# Side-chain replacements in a minibinder against a Brachybacterium DUF2249 protein

Target sequence: MTQDLPFPGQPSQGGHQCGCDEHEADVPRLNASQIPHAIRHAAVFGALDAIRPGFAMDLVAPHDPKPLLAQAEERYAGAIDVRYLVSGPEEWVLRLTKTA

Starting binder sequence: SDDDDDDDDDDEIDKKADAVAAVIEDLIKSGELNEDTALEKIAEVFAKLGIGADSEELQKELAKAVILTILATNGNIDVKKFVKGMLKYVKDNS

Predicted starting complex, target first:
Amino acid sequence: MTQDLPFPGQPSQGGHQCGCDEHEADVPRLNASQIPHAIRHAAVFGALDAIRPGFAMDLVAPHDPKPLLAQAEERYAGAIDVRYLVSGPEEWVLRLTKTA
Amino acid sequence: SDDDDDDDDDDEIDKKADAVAAVIEDLIKSGELNEDTALEKIAEVFAKLGIGADSEELQKELAKAVILTILATNGNIDVKKFVKGMLKYVKDNS
Repeated sequence: MTQDLPFPGQPSQGGHQCGCDEHEADVPRLNASQIPHAIRHAAVFGALDAIRPGFAMDLVAPHDPKPLLAQAEERYAGAIDVRYLVSGPEEWVLRLTKTA
Repeated sequence: SDDDDDDDDDDEIDKKADAVAAVIEDLIKSGELNEDTALEKIAEVFAKLGIGADSEELQKELAKAVILTILATNGNIDVKKFVKGMLKYVKDNS
């Protein structure tokens, strides 16, 4: 398990550990870009209905999904905490936590 | 217009969700819940149940959404509740 590099120069991207303080491996991640836009909201809200309070899911989207977030706020009366883990410009990742 | 939310209407959606969930649970157990294997089966169940009856494309889109969502949760989701919630949304926004 030695890693000989074929580069003549030193690696510009080494396996540098950077304080990986977030534990996203435990949070399921739904890639909304694979779901047709017309039914994306149905899938996300079905999923939020089905997860238990205290649990979260991550939503990956190619754009900021403000209309979906507005509907979620209304549907769950503020019981969905929204946290932007990645705010674009190429990818948005939102952690949706069901608090009640 | 909108339904009156009486017992017959909710019972119908609940029965449809139960039927869809049974198919999905079987696919999960066999390890065949994926777009290539499960899409047609789930879409056929939707069609048989009259869900998205005017659009085969909607039935396939719903099936794809079900597959992707359940896989993303690694089965840590109440499949019947998920399907029921999705179907109610589709009915309300049709």

The target was a DUF2249 domain-containing protein from Brachybacterium. Its site combined a helical surface rich in small residues (Ala42, Ala43, Gly46, Ala47 and Ala50) with nonpolar side chains from loops (Pro28, Pro36, Ile39 and Ile51) and strands (Leu30, Phe55 and Met57). The 94-residue minibinder faced it with helix 3, helix 4 and the loop between them.

All structures and changes in binding described here were computed, and none was measured. Each round altered the baseline, the best design up to that point. Below, residues belong to the binder unless assigned to the target.

## The faces of helices 3 and 4

Round 1 introduced A65S in helix 3, where Ala65 rested against target Ile39. Given this replacement, the model expected greatly diminished binding, and the starting design remained the baseline. Ser65 still met target Ile39, so the cost may have come from placing a hydroxyl in nonpolar surroundings.

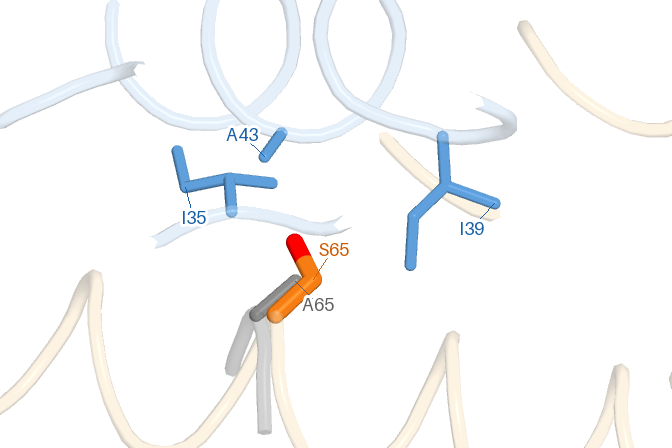
A65S, with the old side chain in gray, the new one in orange, and target Ile35, Ile39 and Ala43 in blue. Only one of the repeated predictions is pictured each time, with dashes for its possible hydrogen bonds; the text counts only contacts that most of the models share.

Round 2 made M86L+V90F in helix 4. Met86 lay on target Ala42 and Ala43, while Val90 only grazed target Ala42. Predicted binding fell steeply, and the pair was dropped. The variant could not be placed reliably on the target. Branched leucine may have fitted less well than flexible methionine, or phenylalanine may have been too bulky, but the two effects were not separated.

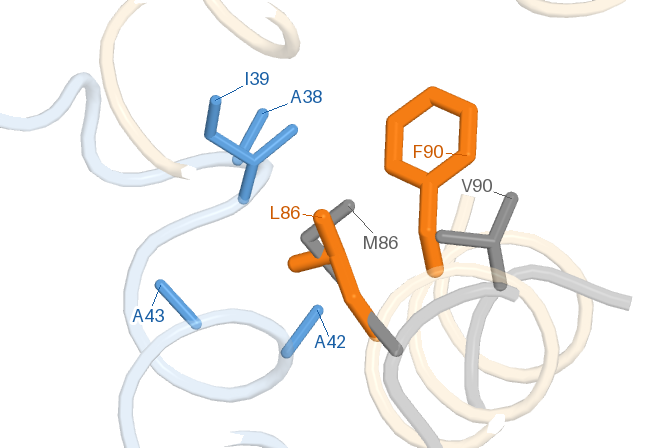
M86L+V90F beside target Ala38, Ile39, Ala42 and Ala43.

Round 3 tested A72F+Y89A. Ala72 in helix 3 touched target Leu30, and Tyr89 in helix 4 lay against target His41, Ala42 and Phe45 while hydrogen bonding to target Gln71. Benchmarked against the baseline, the variant ranked far lower for predicted binding and was discarded. No dependable bound structure emerged. Crowding at position 72 and removal of the tyrosine's ring and hydroxyl were both plausible causes.

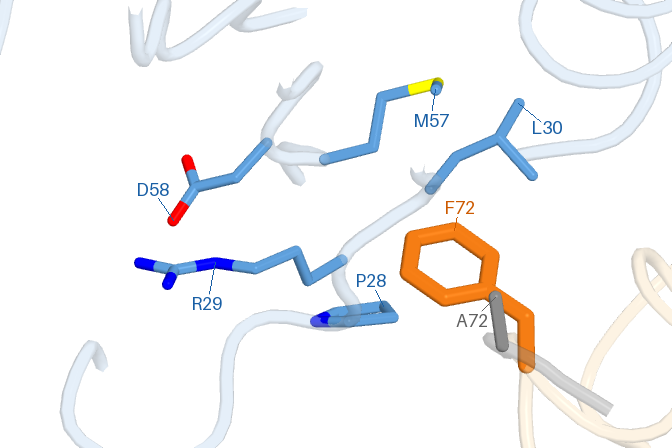
A72F with target Pro28, Arg29, Leu30, Met57 and Asp58.

In round 4, E61F replaced a helix 3 glutamate that contacted target Pro36 and Ile39. Relative to the baseline, binding was computed to be much weaker, so Glu61 stayed. The new ring's contacts were uncertain. Despite its nonpolar neighbours, this position may suit a charged, water-exposed group better than an aromatic one.

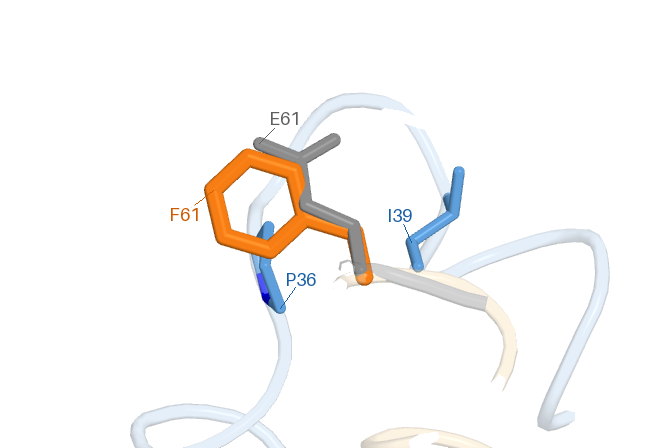
E61F, overlaid on the earlier design's pose, near target Pro36 and Ile39.

Round 5 made L58M+L68K in helix 3, where Leu58 brushed target Ile39 and Leu68 leaned on target Gln34. The model expected diminished binding, and neither replacement was kept. Met58 settled against target Ile39, and Lys68 both touched and hydrogen bonded to target Gln34, but Glu61 lost contact with target Ile39. The new hydrogen bond may not have repaid the cost of partly burying a charge, although the methionine could also have been responsible.

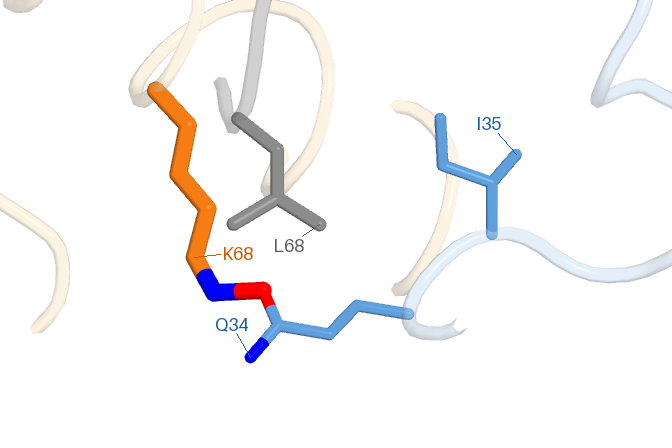
L68K next to target Gln34 and Ile35.

Round 6 tested F82I in helix 4, where Phe82 covered target Ala43, Gly46 and Ala47. Modelled binding dropped sharply, and the phenylalanine was retained. The variant had no well-defined position on the target. Glycine and alanines leave a shallow surface that a broad ring probably covers better than a shorter, branched side chain.

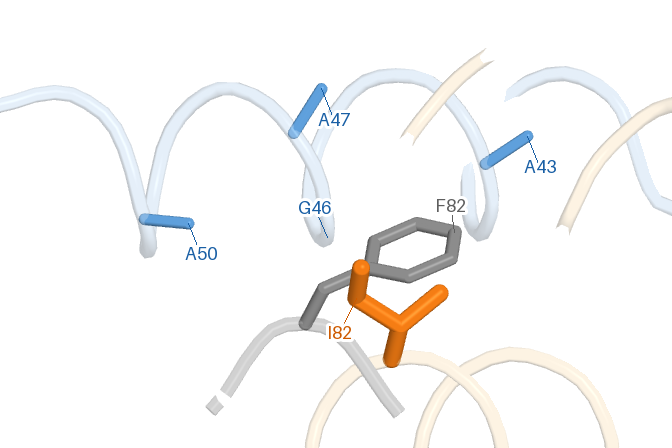
F82I facing target Ala43, Gly46, Ala47 and Ala50.

Round 7 applied A65M to the alanine beside target Ile39. The variant ranked far below the baseline for predicted binding and was set aside. Its bound arrangement was unresolved. Together with the serine result, this suggested a snug site that tolerated neither polarity nor added length.

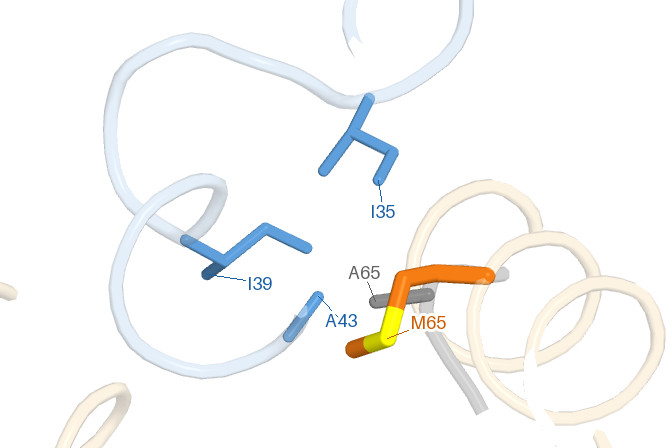
A65M among target Ile35, Ile39 and Ala43.

## The connecting loop and its flanks

Round 8 introduced N76I in the loop, where Asn76 had no consistent contact with the target. Given this replacement, the model expected improved binding, and the variant became the baseline. Ile76 reached target Pro28, Ile51 and Phe55, while Thr73 eased away from target Pro28 and Ile77 from target Ala47. Covering the hydrophobic patch apparently outweighed those losses.

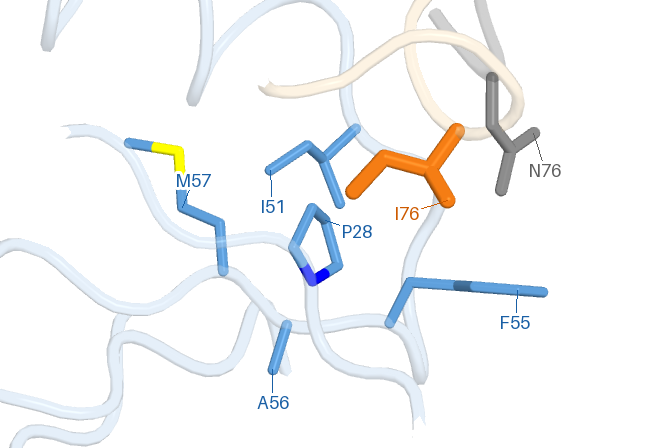
N76I with target Pro28, Ile51, Phe55, Ala56 and Met57.

Round 9 tested E61D+K81I. Glu61 now touched target Pro36, and Lys81 in helix 4 touched target Ala50. Predicted binding went up, and both replacements were carried forward. Asp61 preserved the negative charge and the contact with target Pro36, while Ile81 lay across target Asp49 and Ala50. The isoleucine's wider contact may have helped, but neither change was tested alone.

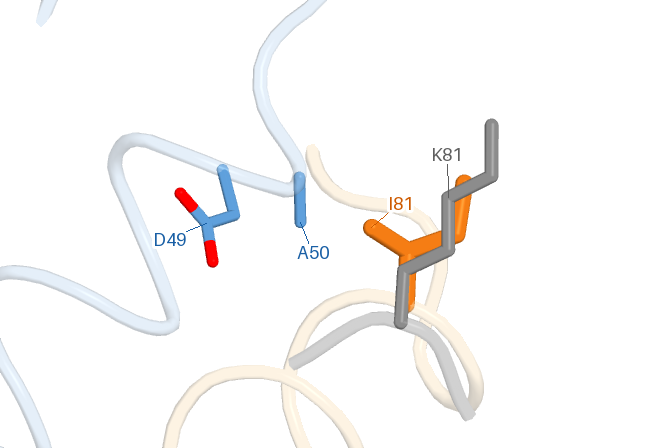
K81I beside target Asp49 and Ala50.

In round 10, D78N altered a loop residue whose backbone hydrogen bonded to the backbone of target Ala50. Computed binding was roughly equivalent to that of the baseline, which was left unchanged. Asn78 made only glancing contact with target Ala50. The contacts did not explain why the hydrogen bond could lapse without evident cost.

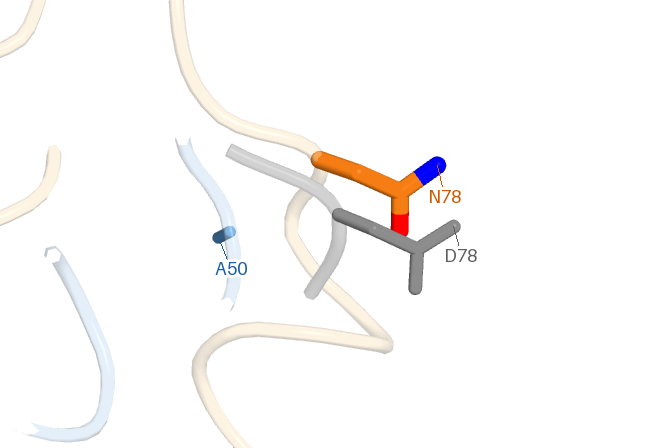
D78N near target Ala50.

## Helical positions around target Ile39 and Ala42

Round 11 made L62I in helix 3, where Leu62 pressed against target Ile39. The model expected reduced binding, so leucine was kept. Ile62 scarcely reached that target residue, suggesting that moving the branch closer to the backbone loosened the fit even though size and hydrophobicity were conserved.

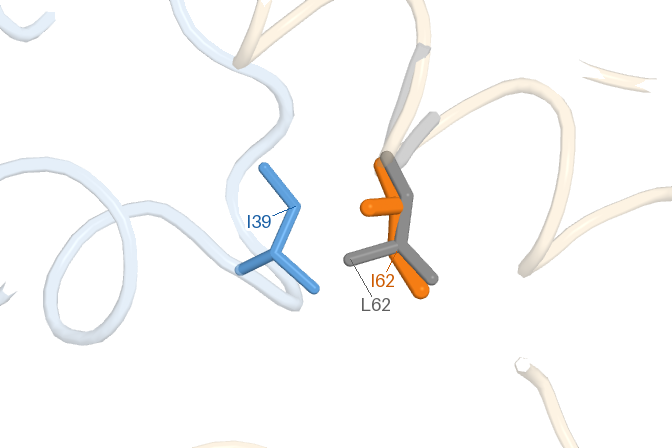
L62I opposite target Ile39.

Round 12 applied D61Y to the aspartate next to target Pro36. Predicted binding went down substantially, and Asp61 remained. Tyr61 contacted target Pro36 and Ile39, Thr73 regained target Pro28, and Tyr89 formed a hydrogen bond to target His41, whereas Asp78 lost its backbone bond to target Ala50. These shifts did not readily explain so large a decline. As with phenylalanine, losing the acid or adding a ring at position 61 seemed unfavorable.

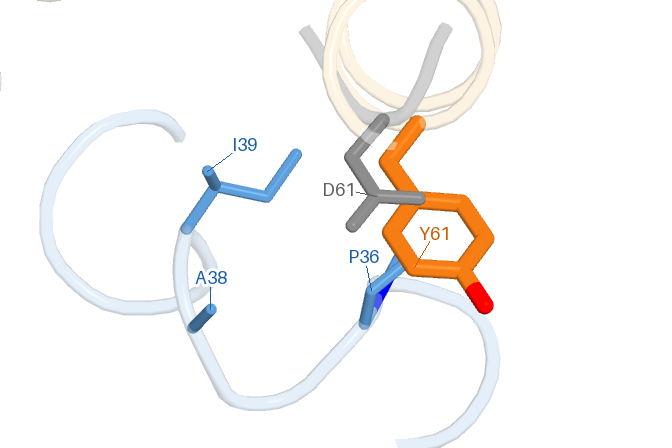
D61Y with target Pro36, Ala38 and Ile39.

Round 13 tested V90Q in helix 4, where Val90 skimmed target Ile39 and Ala42. Benchmarked against the baseline, the variant ranked about equally for predicted binding and was not adopted. Gln90 lightly touched the same residues and target Ala38. The position was probably peripheral enough for a polar group to stay hydrated.

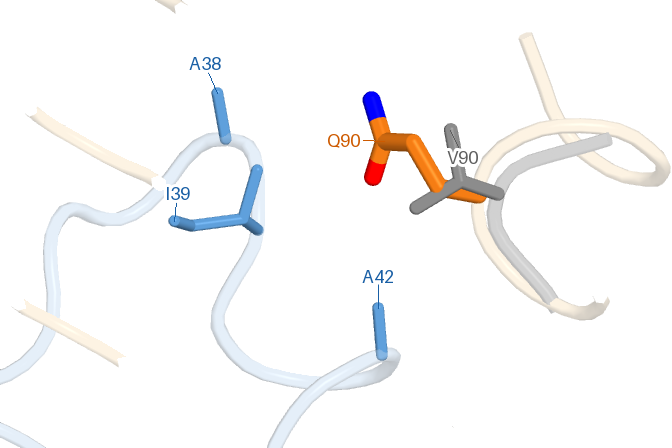
V90Q alongside target Ala38, Ile39 and Ala42.

Round 14 made A65Y+G85K. Ala65 sat against target Ile39, and Gly85 in helix 4 lay just within reach of target Gly46, Asp49 and Arg75. Modelled binding was far weaker than for the baseline, and the pair was rejected. No trustworthy complex was obtained. Either larger side chain could have held the helices off the target, and lysine might also have been repelled by target Arg75.

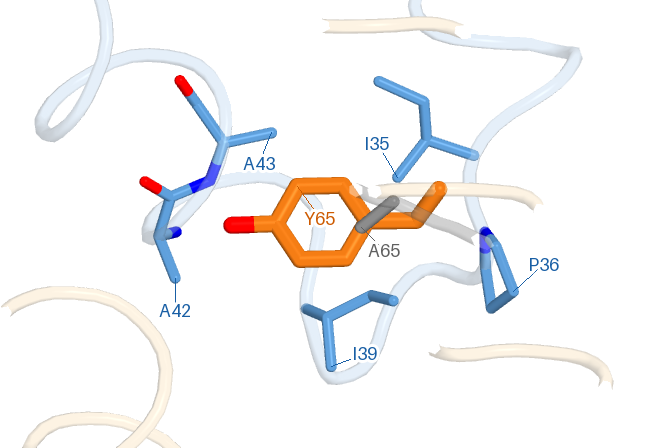
A65Y among target Ile35, Pro36, Ile39, Ala42 and Ala43.

## The side toward the target's strands

Round 15 tested A72D+Y89R. Ala72 adjoined target Leu30, while Tyr89 engaged target His41, Ala42, Phe45 and Gln71. Given this pair, the model expected greatly diminished binding, and the baseline stood. Asp72 stayed on target Leu30 and hydrogen bonded to the backbone of target Asn31. Arg89 kept target Ala42 and Phase45 and formed a salt bridge with target Asp49, but lost target His41 and Gln71 and approached the like charge of target Arg75. Charge burial, repulsion or loss of the tyrosine's contacts may have outweighed the new polar bonds.

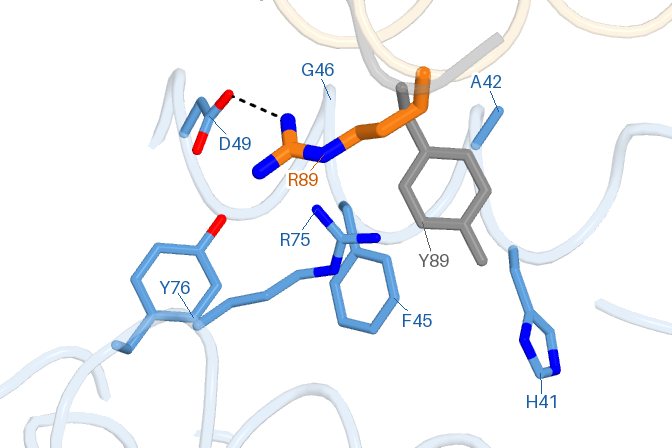
Y89R with target His41, Ala42, Phe45, Gly46, Asp49, Arg75 and Tyr76.

In round 16, A65L+L68F replaced the helix 3 residues touching target Ile39 and Gln34, respectively. Predicted binding fell a long way, and neither change was retained. The binder's placement was too uncertain to assign contacts. The result was consistent with limited room at position 65, though Phe68 may have contributed.

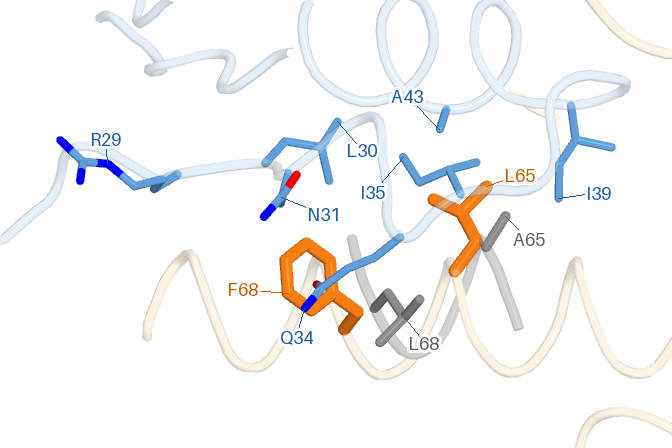
A65L+L68F near target Arg29, Leu30, Asn31, Gln34, Ile35, Ile39 and Ala43.

Round 17 made T73L+I77A. Thr73 in helix 3 had only marginal contact with target Pro28, and Ile77 in the loop rested on target Ala50 and Ile51. The variant ranked above the baseline for predicted binding, and both replacements were kept. Leu73 nestled against target Pro28, Ala47 and Met57, Ala77 held on to target Ala50, and Ile76 recovered a contact with target Phe55 that had lapsed. The smaller residue at position 77 may have made room for leucine to fill this nonpolar patch, but their separate contributions were unknown.

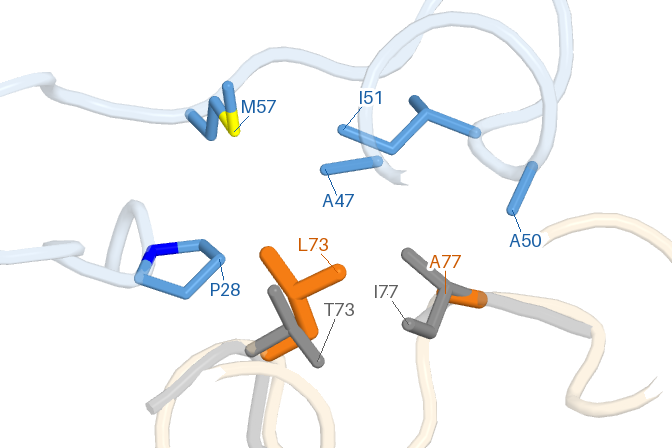
T73L+I77A with target Pro28, Ala47, Ala50, Ile51 and Met57.

## The interface as a whole

The best design came from round 17 and carried E61D+T73L+N76I+I77A+K81I. Its predicted binding was far better than that of the starting design, and its interface was modelled with confidence.

Final binder sequence: SDDDDDDDDDDEIDKKADAVAAVIEDLIKSGELNEDTALEKIAEVFAKLGIGADSEELQKDLAKAVILTILALNGIADVKIFVKGMLKYVKDNS

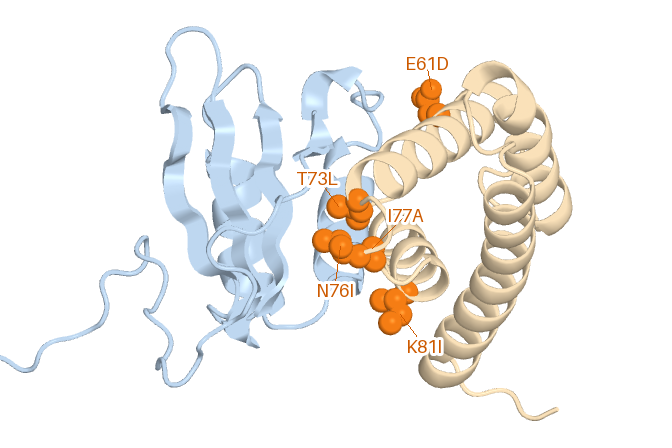
The final complex, with the target in pale blue, the binder in pale orange, and side chains that differ from the start as orange spheres.

The predictions favored a closely fitted, mostly nonpolar binding face. On helix 4, this meant an aromatic ring at position 82 over target Ala43, Gly46 and Ala47. Met86 and Tyr89 covered the adjoining surface, the tyrosine also hydrogen bonding to target Gln71, although both were replaced only in pairs. On helix 3, the predictions favored leucine at 62, alanine at 65 and an acidic residue at 61 near target Pro36 and Ile39, with paired replacements giving less direct support to Leu68 and Ala72. Around the loop, they favored aliphatic side chains toward target Pro28, Ile51, Phe55 and Met57. Ile76 helped on its own, Leu73 together with a small residue at 77, and nearby Ile81 together with Asp61.

The predictions disfavored polarity or bulk at 65, aromatic rings at 61, and isoleucine at 62 or 82. Every pair that put a charge at 68, 72, 85 or 89 also fared worse, even when hydrogen bonds or a salt bridge appeared. Asparagine at 78 and glutamine at 90 were tolerated without predicted benefit.